The target was shikimate kinase from Campylobacterales.

Target sequence (residues unprefixed): MVVYDNVVLIGFMGSGKTSVGKVLARHLCKTFVDVDTVIEKEQNCSVSEIFADKGEEYFRSLEQKCINELTQNKGQVIATGGGLPIYSEISKKSLIIYIDADFDVILGRLPAKERAKRPLLHDESRAKGLFKERIGRYEELANFRVDANQSIPTFIHVALDYVLDQRVL

Starting antibody Fv (heavy chain H: and light chain L:, each numbered sequentially): VH: EVKLVESGGGLVKPGGSLKLSCAASGFELRGFIMSWVRQTADKRLEWVASIPTRRTIRYSGSVKGRFTISRDIARNILYLQMSSLRSEDTAMYYCARNAKVYPYLDYWGQGTLVTVSA VL: DVVVTQTPLSLPVSLGDQASISCRSSQSLVRSNGRTFLEWYLQKPGQSPKLLIYKVSNLASGVPDRFSGSGSGTDFTLKISRVEAEDLGVYYCFQSTHYPYTFGGGTKLEIK

Here is the predicted structure of the unmutated complex.
Amino acid sequence: MVVYDNVVLIGFMGSGKTSVGKVLARHLCKTFVDVDTVIEKEQNCSVSEIFADKGEEYFRSLEQKCINELTQNKGQVIATGGGLPIYSEISKKSLIIYIDADFDVILGRLPAKERAKRPLLHDESRAKGLFKERIGRYEELANFRVDANQSIPTFIHVALDYVLDQRVL
Amino acid sequence: EVKLVESGGGLVKPGGSLKLSCAASGFELRGFIMSWVRQTADKRLEWVASIPTRRTIRYSGSVKGRFTISRDIARNILYLQMSSLRSEDTAMYYCARNAKVYPYLDYWGQGTLVTVSA
Amino acid sequence: DVVVTQTPLSLPVSLGDQASISCRSSQSLVRSNGRTFLEWYLQKPGQSPKLLIYKVSNLASGVPDRFSGSGSGTDFTLKISRVEAEDLGVYYCFQSTHYPYTFGGGTKLEIK
Repeated sequence: MVVYDNVVLIGFMGSGKTSVGKVLARHLCKTFVDVDTVIEKEQNCSVSEIFADKGEEYFRSLEQKCINELTQNKGQVIATGGGLPIYSEISKKSLIIYIDADFDVILGRLPAKERAKRPLLHDESRAKGLFKERIGRYEELANFRVDANQSIPTFIHVALDYVLDQRVL
Repeated sequence: EVKLVESGGGLVKPGGSLKLSCAASGFELRGFIMSWVRQTADKRLEWVASIPTRRTIRYSGSVKGRFTISRDIARNILYLQMSSLRSEDTAMYYCARNAKVYPYLDYWGQGTLVTVSA
Repeated sequence: DVVVTQTPLSLPVSLGDQASISCRSSQSLVRSNGRTFLEWYLQKPGQSPKLLIYKVSNLASGVPDRFSGSGSGTDFTLKISRVEAEDLGVYYCFQSTHYPYTFGGGTKLEIK
């Protein structure tokens, strides 16, 4: 009955959305797209540089425009940044999967080099507060929640099995 | 309106088999985790099995190896195949739907009685 | 396995009384993400269980606000501020934080 145009992955930063998205797209024979990567290519600078130069409100406008344009197409697995589901609307034709990793698991999976790329994670207390603020919204939006505290191969197969039970173009 | 209707209960001898069915309406099974819960005569409730996806099926220790949960997505029916039945399997068996992204159960059927007696 | 213990097993009341039911788990039900999955169900005579409260304190749809849930860690409480006849039945707490999921033994709310 319900038919979805795309799979959209949501979750907190560092939850593994990009890695999971690439594997899912390969198994599903779908195109993988990462919203932050698309924005960075179009702006010819990093997300951090966009924030510093033009501010958060401007970046959120780019996110909304990007997800709107991407969801005009079909047959994609779209990885989103942690803030996109908070500030932007996602097409209701999207099968939304929440990659649900605990904050401590996220920190344990990110080497110091990767944490350095994410300024919000430099203040762990503030980052944990943001995590708690956002999980309710991810739960509201999601069609399915994957327990990403398990090994990565395990929870990818759970997500894959769920998607294969749905009707996704 | 969400509705779950169990059937297939009855009287069976120890060692026997039964297959329970749960017809779902008002929602599509493919979108939800489904569970079986049983209630014994002393009114205790026991979670029996859940089917998040076909590869992540979980069973309680008391039924593992003897019971099989499955579903027919096209017909919107949840099943519980029970074999090697014992007297302690005597219970009212409820079909239940998990909340969409949460592990708790938001809708229950009316139950079907299974009696295992010599 | 997480053992969930309810007290009391039977709770006789008069209509209009406040009622309080305790649920204690053998281990903490707080996940590191701050979420706790502890539910309360009511089974009225001749009916299947129905969800009253999810995630400790959230009322399910259609549940009157005379019901409330509270607690954290291992200790949880269901309260009814003014018992009505429709509230009679057996109350179960349920933990779905840790696998395997487990129910409390039940508390029968009945008229004195």

All structures and binding outcomes here were computed, not measured.

The first mutant, H:Glu28Tyr with H:Val101His, was a far weaker binder than the starting reference when modelled with the target. H:Glu28 had grazed Met1 and Val2. H:Val101, in CDR-H3, had nestled against Glu139, Ala142, Phe144 and Arg145, hydrogen-bonding to Arg145 through its backbone. The mutant could not be placed reliably. Histidine may have crowded that site, but either replacement could have been responsible.

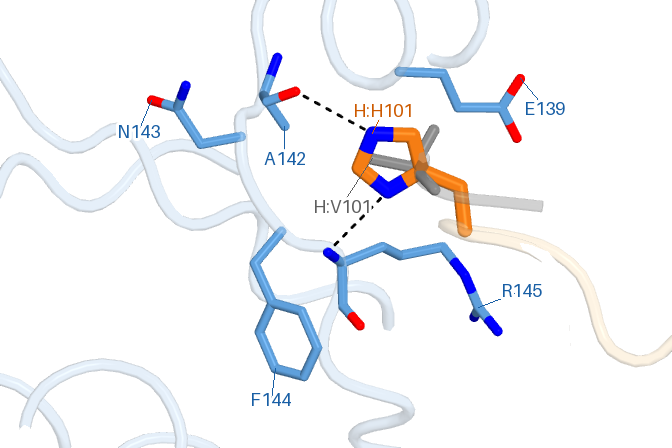
H:Val101His near Glu139, Ala142, Phe144 and Arg145, with the old side chain gray, the new one orange and target residues blue. Dashes in these pictures mark polar contacts in a single prediction; the text goes by what most predictions agree on, which may be fewer bonds.

For L:Asn33Glu with L:Arg35Leu, the predicted result was a large loss of binding. In CDR-L1, L:Asn33 had hydrogen-bonded to Asp102 and touched Phe131, while L:Arg35 had formed salt bridges with Asp100 and Glu139. No dependable arrangement emerged. Adding negative charge and removing positive charge probably both suited this acidic patch poorly.

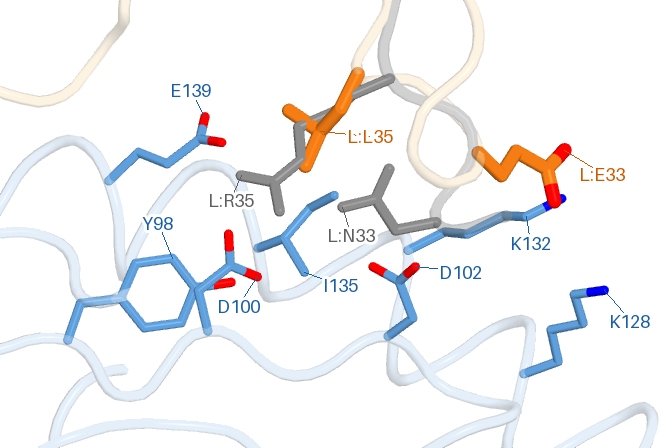
L:Asn33Glu and L:Arg35Leu, overlaid on the reference pose, near Asp100, Asp102 and Glu139.

Next came L:Arg35Gln with L:Lys55Leu, which badly hurt predicted binding. L:Lys55, in CDR-L2, had shared Glu139 with L:Arg35 as a salt-bridge partner. Neither neutral replacement could supply such a bridge, which may explain why the model found no settled complex.

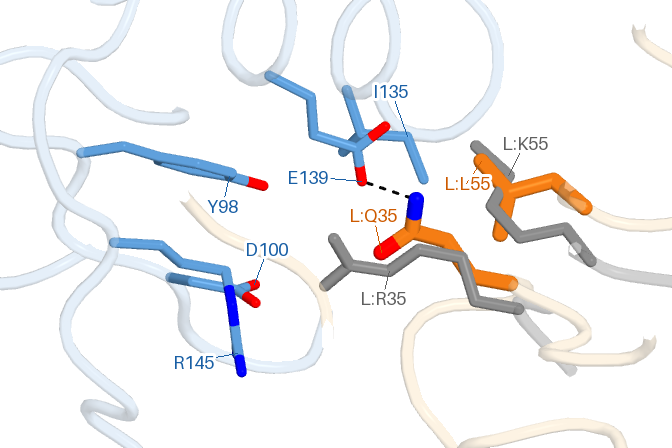
L:Arg35Gln and L:Lys55Leu near Asp100, Glu139 and Arg145.

As far as computed binding went, H:Glu28Met alone was strongly detrimental. The mutant's position on the target was uncertain, and the glutamate's faint contact with Met1 and Val2 did not explain so large an effect. Perhaps a carboxylate suited the target's amino terminus better than methionine or the earlier tyrosine.

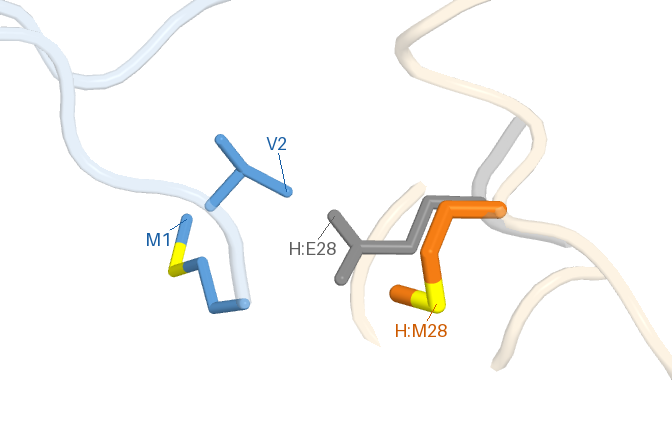
H:Glu28Met beside Met1 and Val2.

The H:Arg54Thr mutant, modelled in the complex, appeared to be a stronger binder and became the reference. The CDR-H2 arginine had formed a salt bridge with Asp165. Threonine instead hydrogen-bonded to that residue through both side chain and backbone. A short polar group plausibly fitted better than a long, flexible one, especially as framework H:Arg71 already offered Asp165 a positive partner.

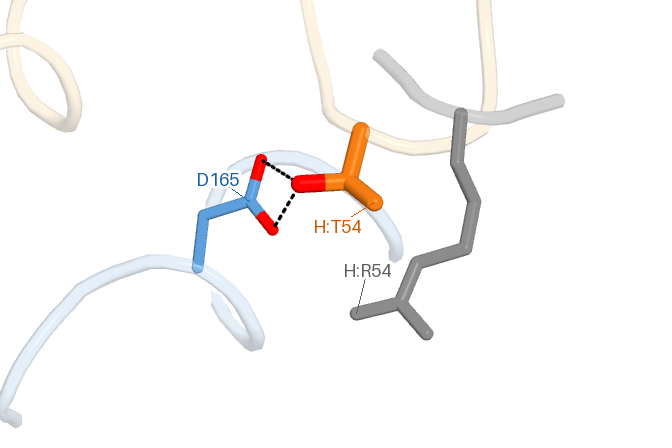
H:Arg54Thr beside Asp165.

With H:Gly31Thr, H:Thr56Leu and H:Tyr102Arg, predicted binding fell far below the new reference. H:Gly31 had lain lightly against Asn143, Tyr162 and Gln166. H:Thr56 had touched Val158 and hydrogen-bonded to Asp161, and H:Tyr102 had hydrogen-bonded to Glu139. Arginine might have complemented Glu139, whereas leucine could not keep threonine's side-chain hydrogen bond. Without a trustworthy structure, the effects could not be separated.

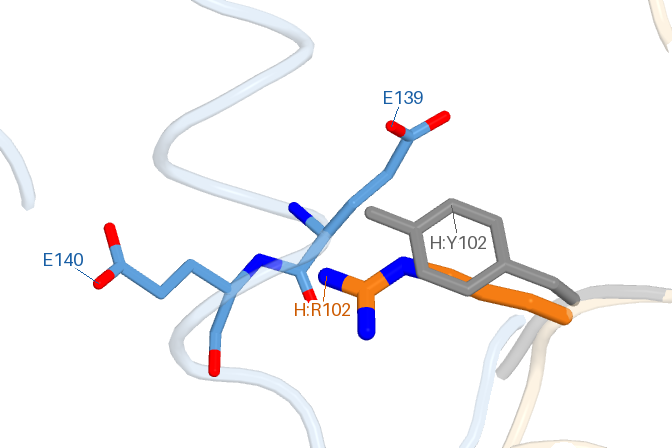
H:Tyr102Arg, overlaid on the reference pose, near Glu139 and Glu140.

The pair H:Gly31Leu and H:Thr56Ala severely harmed modelled binding and left the docking unresolved. Leucine added bulk where glycine had sat near Tyr162 and Gln166, while alanine removed the hydroxyl near Asp161 and offered Val158 less surface. Either could have mattered.

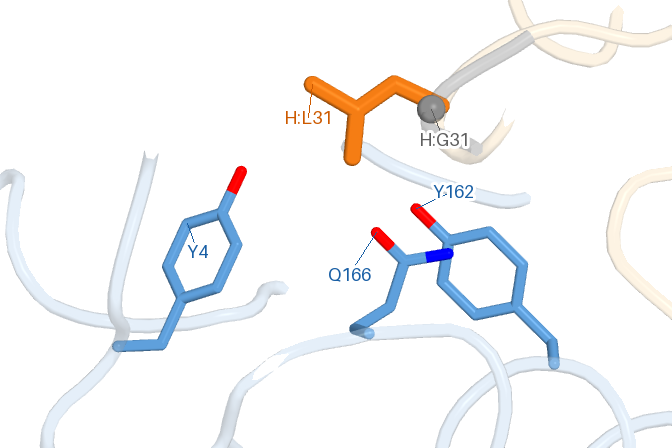
H:Gly31Leu, overlaid on the reference pose, near Tyr4, Tyr162 and Gln166.

In the calculations, H:Thr53Tyr with H:Thr56Asp was very unfavorable, yielding no credible complex. H:Thr53 had fitted against Phe144, Asp161 and Tyr162, where an aromatic ring may have lacked room. Aspartate at H:56 would also have set a negative charge beside Asp161, in place of a hydrogen-bond donor.

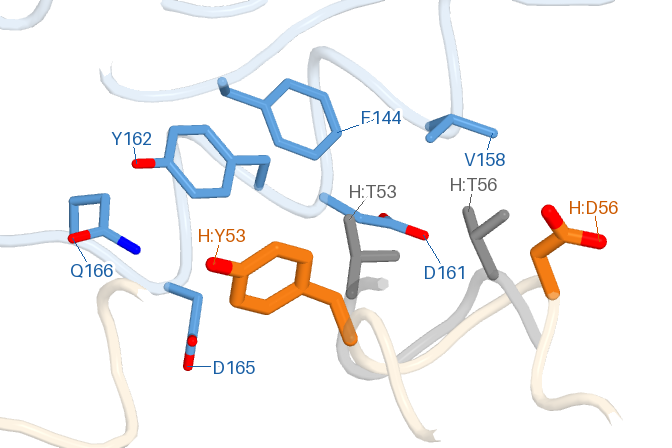
H:Thr53Tyr and H:Thr56Asp near Phe144, Val158, Asp161 and Tyr162.

The mutant combining H:Thr56Tyr, H:Tyr102Gln and L:Asn33Ser was predicted to bind better, and all three replacements were carried forward. H:Tyr56 gave up threonine's hydrogen bond but spread across His157, Val158 and Asp161, while H:Thr53 and the H:Thr54 backbone gained hydrogen bonds to Asp161. H:Gln102 kept the bond to Glu139 with less packing. L:Ser33 only skimmed Asp102 and Phe131, losing asparagine's hydrogen bond. The L:Arg31 salt bridge to Asp102 and the H:Val101 backbone bond to Arg145 also disappeared. A closer CDR-H2 fit may have outweighed these losses, though no replacement was tested alone.

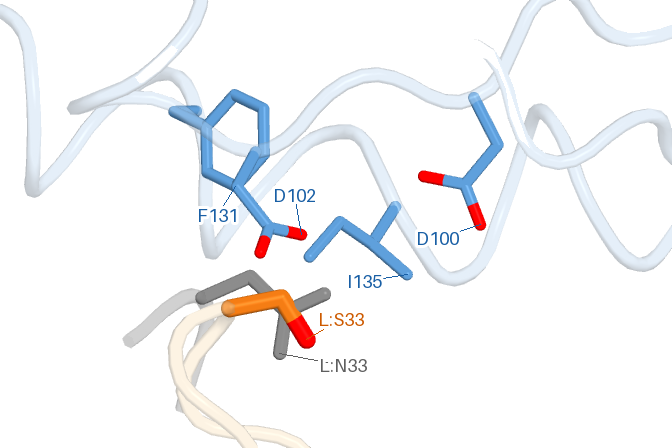
L:Asn33Ser near Asp100, Asp102, Phe131 and Ile135.

For H:Gly31Ser, H:Gln102Phe and L:Ser32Phe together, the computed outcome was a loss against that reference. H:Ser31 made the same faint contacts as glycine. The phenylalanines rested against Glu139 and Asp102, respectively, where glutamine and serine had formed hydrogen bonds. H:Val101 regained its backbone bond to Arg145 but left Asn143. Giving carboxylates nonpolar neighbors in place of donors was the likeliest cost.

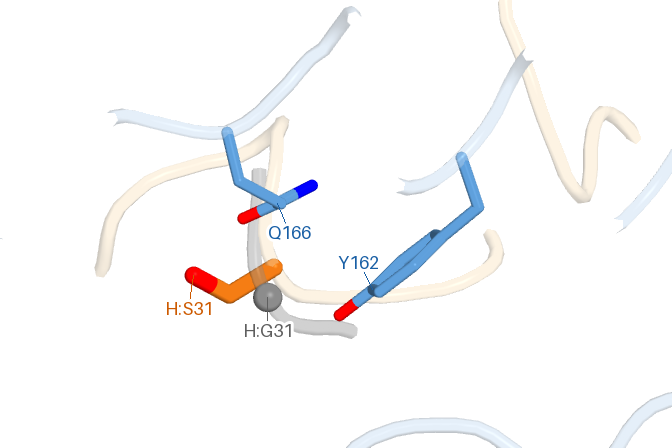
H:Gly31Ser near Tyr162 and Gln166.

Then came H:Arg30Asn with H:Ile33Val, which helped predicted binding and became the reference. In CDR-H1, H:Arg30 had hydrogen-bonded to Asp165 and Gln166 but sat near the like-charged Arg167. Asparagine kept those bonds, added a side-chain bond to Gln166 and removed the apparent repulsion. Neither residue at H:33 touched the target consistently, so the contacts pointed to H:30, although an indirect contribution from valine remained possible.

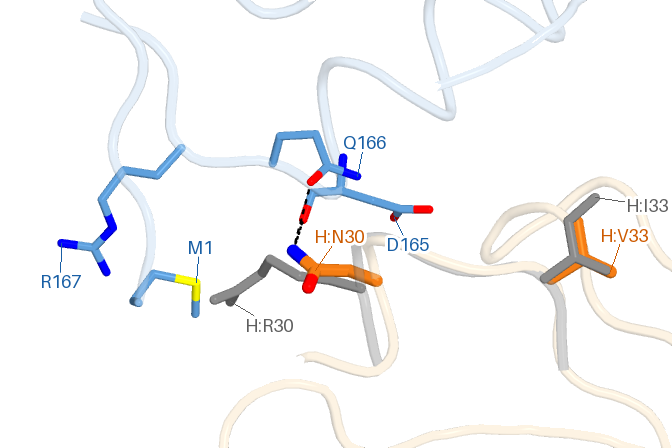
H:Arg30Asn and H:Ile33Val with Asp165, Gln166 and Arg167.

For modelled binding, the combination of H:Tyr56Leu, H:Lys100Tyr and L:Ser33Met was highly detrimental. It removed the ring lying across His157, Val158 and Asp161, replaced the lysine that hydrogen-bonded to the Ala142 backbone, and lengthened a residue that had just brushed Phe131 and Ile135. The binding geometry became uncertain, and no single cause stood out.

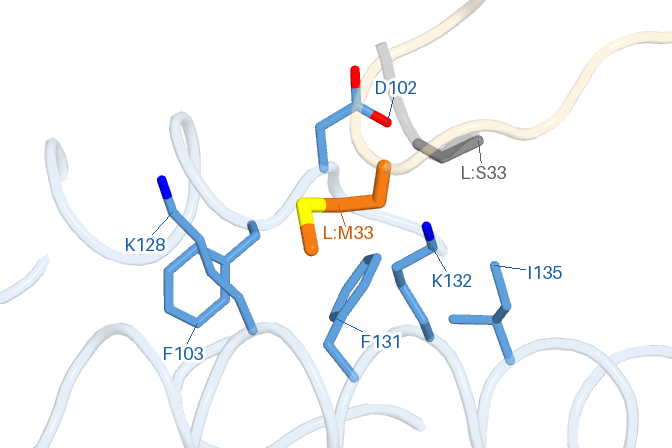
L:Ser33Met near Asp102, Phe131, Lys132 and Ile135.

Modelled with the target, H:Tyr56Thr with L:Arg35Glu seemed a much weaker binder, with no well-defined placement. Threonine had been tolerated at H:56 in earlier references, so suspicion fell mainly on the charge reversal, which would have confronted Asp100 and Glu139 with another carboxylate.

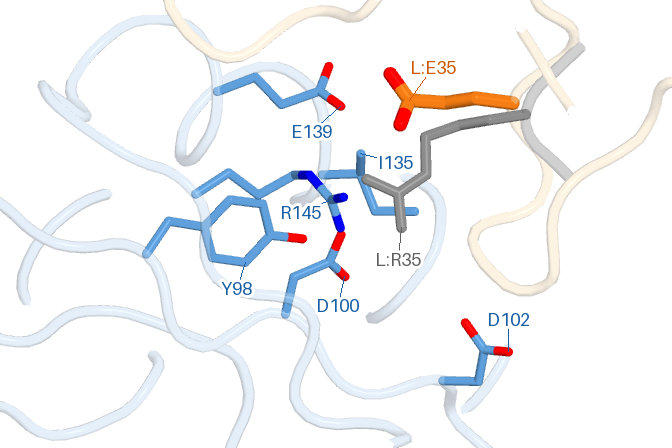
L:Arg35Glu, overlaid on the reference pose, near Asp100, Glu139 and Arg145.

For L:Arg35Asn alone, the prediction was a steep drop in binding, and the complex could not be modelled with confidence. Arginine had bridged Asp100 and Glu139 and leaned on Ile135, despite the nearby positive Arg145. Asparagine was short and neutral. Together with the leucine, glutamine and glutamate mutants, this suggested a need for positive charge, probably with long reach.

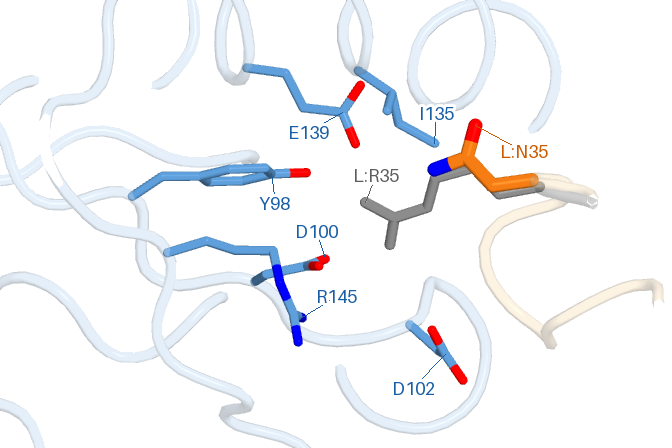
L:Arg35Asn, overlaid on the reference pose, near Asp100, Ile135 and Glu139.

Introducing H:Thr53Arg, H:Lys100Leu and H:Val101Gly greatly hurt computed binding. Arginine, like the earlier tyrosine, may have been too large for the space beside Phe144 and Tyr162. Leucine could not reproduce lysine's bond to Ala142, and glycine removed the side chain lying against Glu139 and Ala142 through Arg145. With no reliable structure, these remained competing explanations.

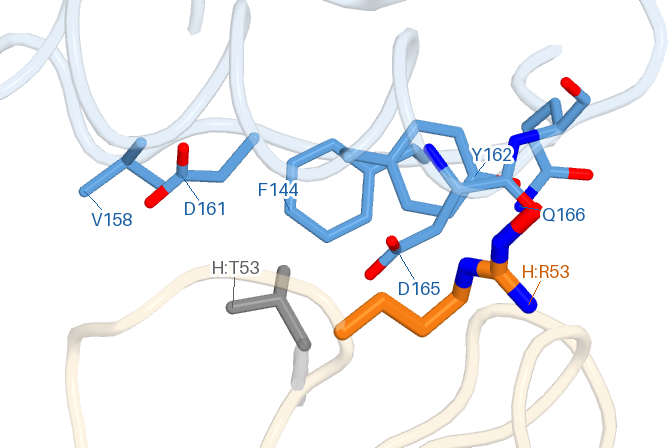
H:Thr53Arg near Phe144, Asp161 and Tyr162.

In prediction, H:Asn30Arg with H:Tyr56His and L:Ser33Asn was strongly unfavorable. H:Arg30 again approached Arg167 and kept only its backbone hydrogen bond to Gln166. H:His56 preserved tyrosine's contacts and hydrogen-bonded to Asp161, while L:Asn33 settled against Phe131 and Ile135. Elsewhere, the H:Thr54 backbone bond to Asp161 and the L:Lys55 salt bridge to Glu139 vanished. Those losses and the renewed repulsion probably outweighed the local gains.

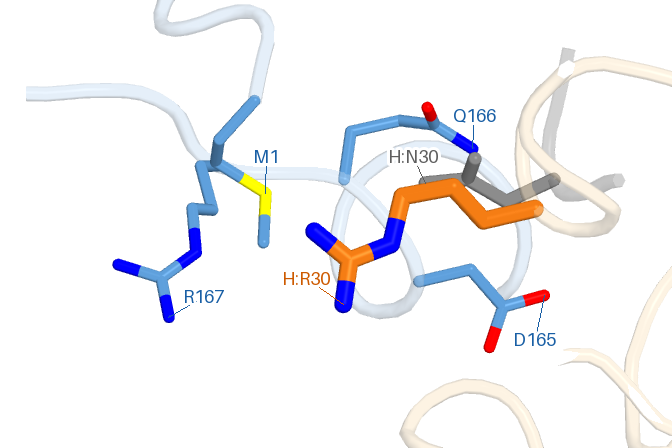
H:Asn30Arg near Asp165, Gln166 and Arg167.

The best design overall therefore carried H:Arg30Asn, H:Ile33Val, H:Arg54Thr, H:Thr56Tyr, H:Tyr102Gln and L:Asn33Ser. It was predicted to bind far better than the starting antibody, through a confidently modelled interface.

Final sequence: VH: EVKLVESGGGLVKPGGSLKLSCAASGFELNGFVMSWVRQTADKRLEWVASIPTTRYIRYSGSVKGRFTISRDIARNILYLQMSSLRSEDTAMYYCARNAKVQPYLDYWGQGTLVTVSA VL: DVVVTQTPLSLPVSLGDQASISCRSSQSLVRSSGRTFLEWYLQKPGQSPKLLIYKVSNLASGVPDRFSGSGSGTDFTLKISRVEAEDLGVYYCFQSTHYPYTFGGGTKLEIK

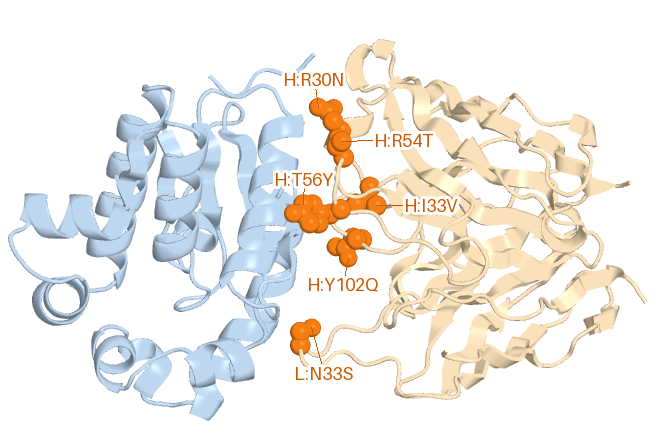
The whole final complex, with the target pale blue, the binder pale orange and side chains that differ from the start as orange spheres.

Along the target's surface from His157 to Gln166, the predictions favored compact polar residues beside a broad ring: threonine at H:53 and H:54 for Asp161 and Asp165, asparagine at H:30 for Gln166, and tyrosine at H:56 over His157 and Val158. H:Arg71 supplied the salt bridge to Asp165. At the acidic patch, they favored L:Arg35 between Asp100 and Glu139, supported by L:Lys55, with donors at H:102 for Glu139 and L:32 for Asp102. The best design also kept H:Val101 against the Phe144 strand, H:Lys100 at the Ala142 backbone, and H:Glu28, which in the final model hydrogen-bonded to the backbone of Met1 and Val2.

Single replacements gave the clearest predicted preferences: keep L:Arg35 and H:Glu28, and choose threonine over arginine at H:54. Combined replacements argued more tentatively against bulk at H:31 and H:53, positive charge near Arg167, and acidic or purely nonpolar side chains facing the target's carboxylates.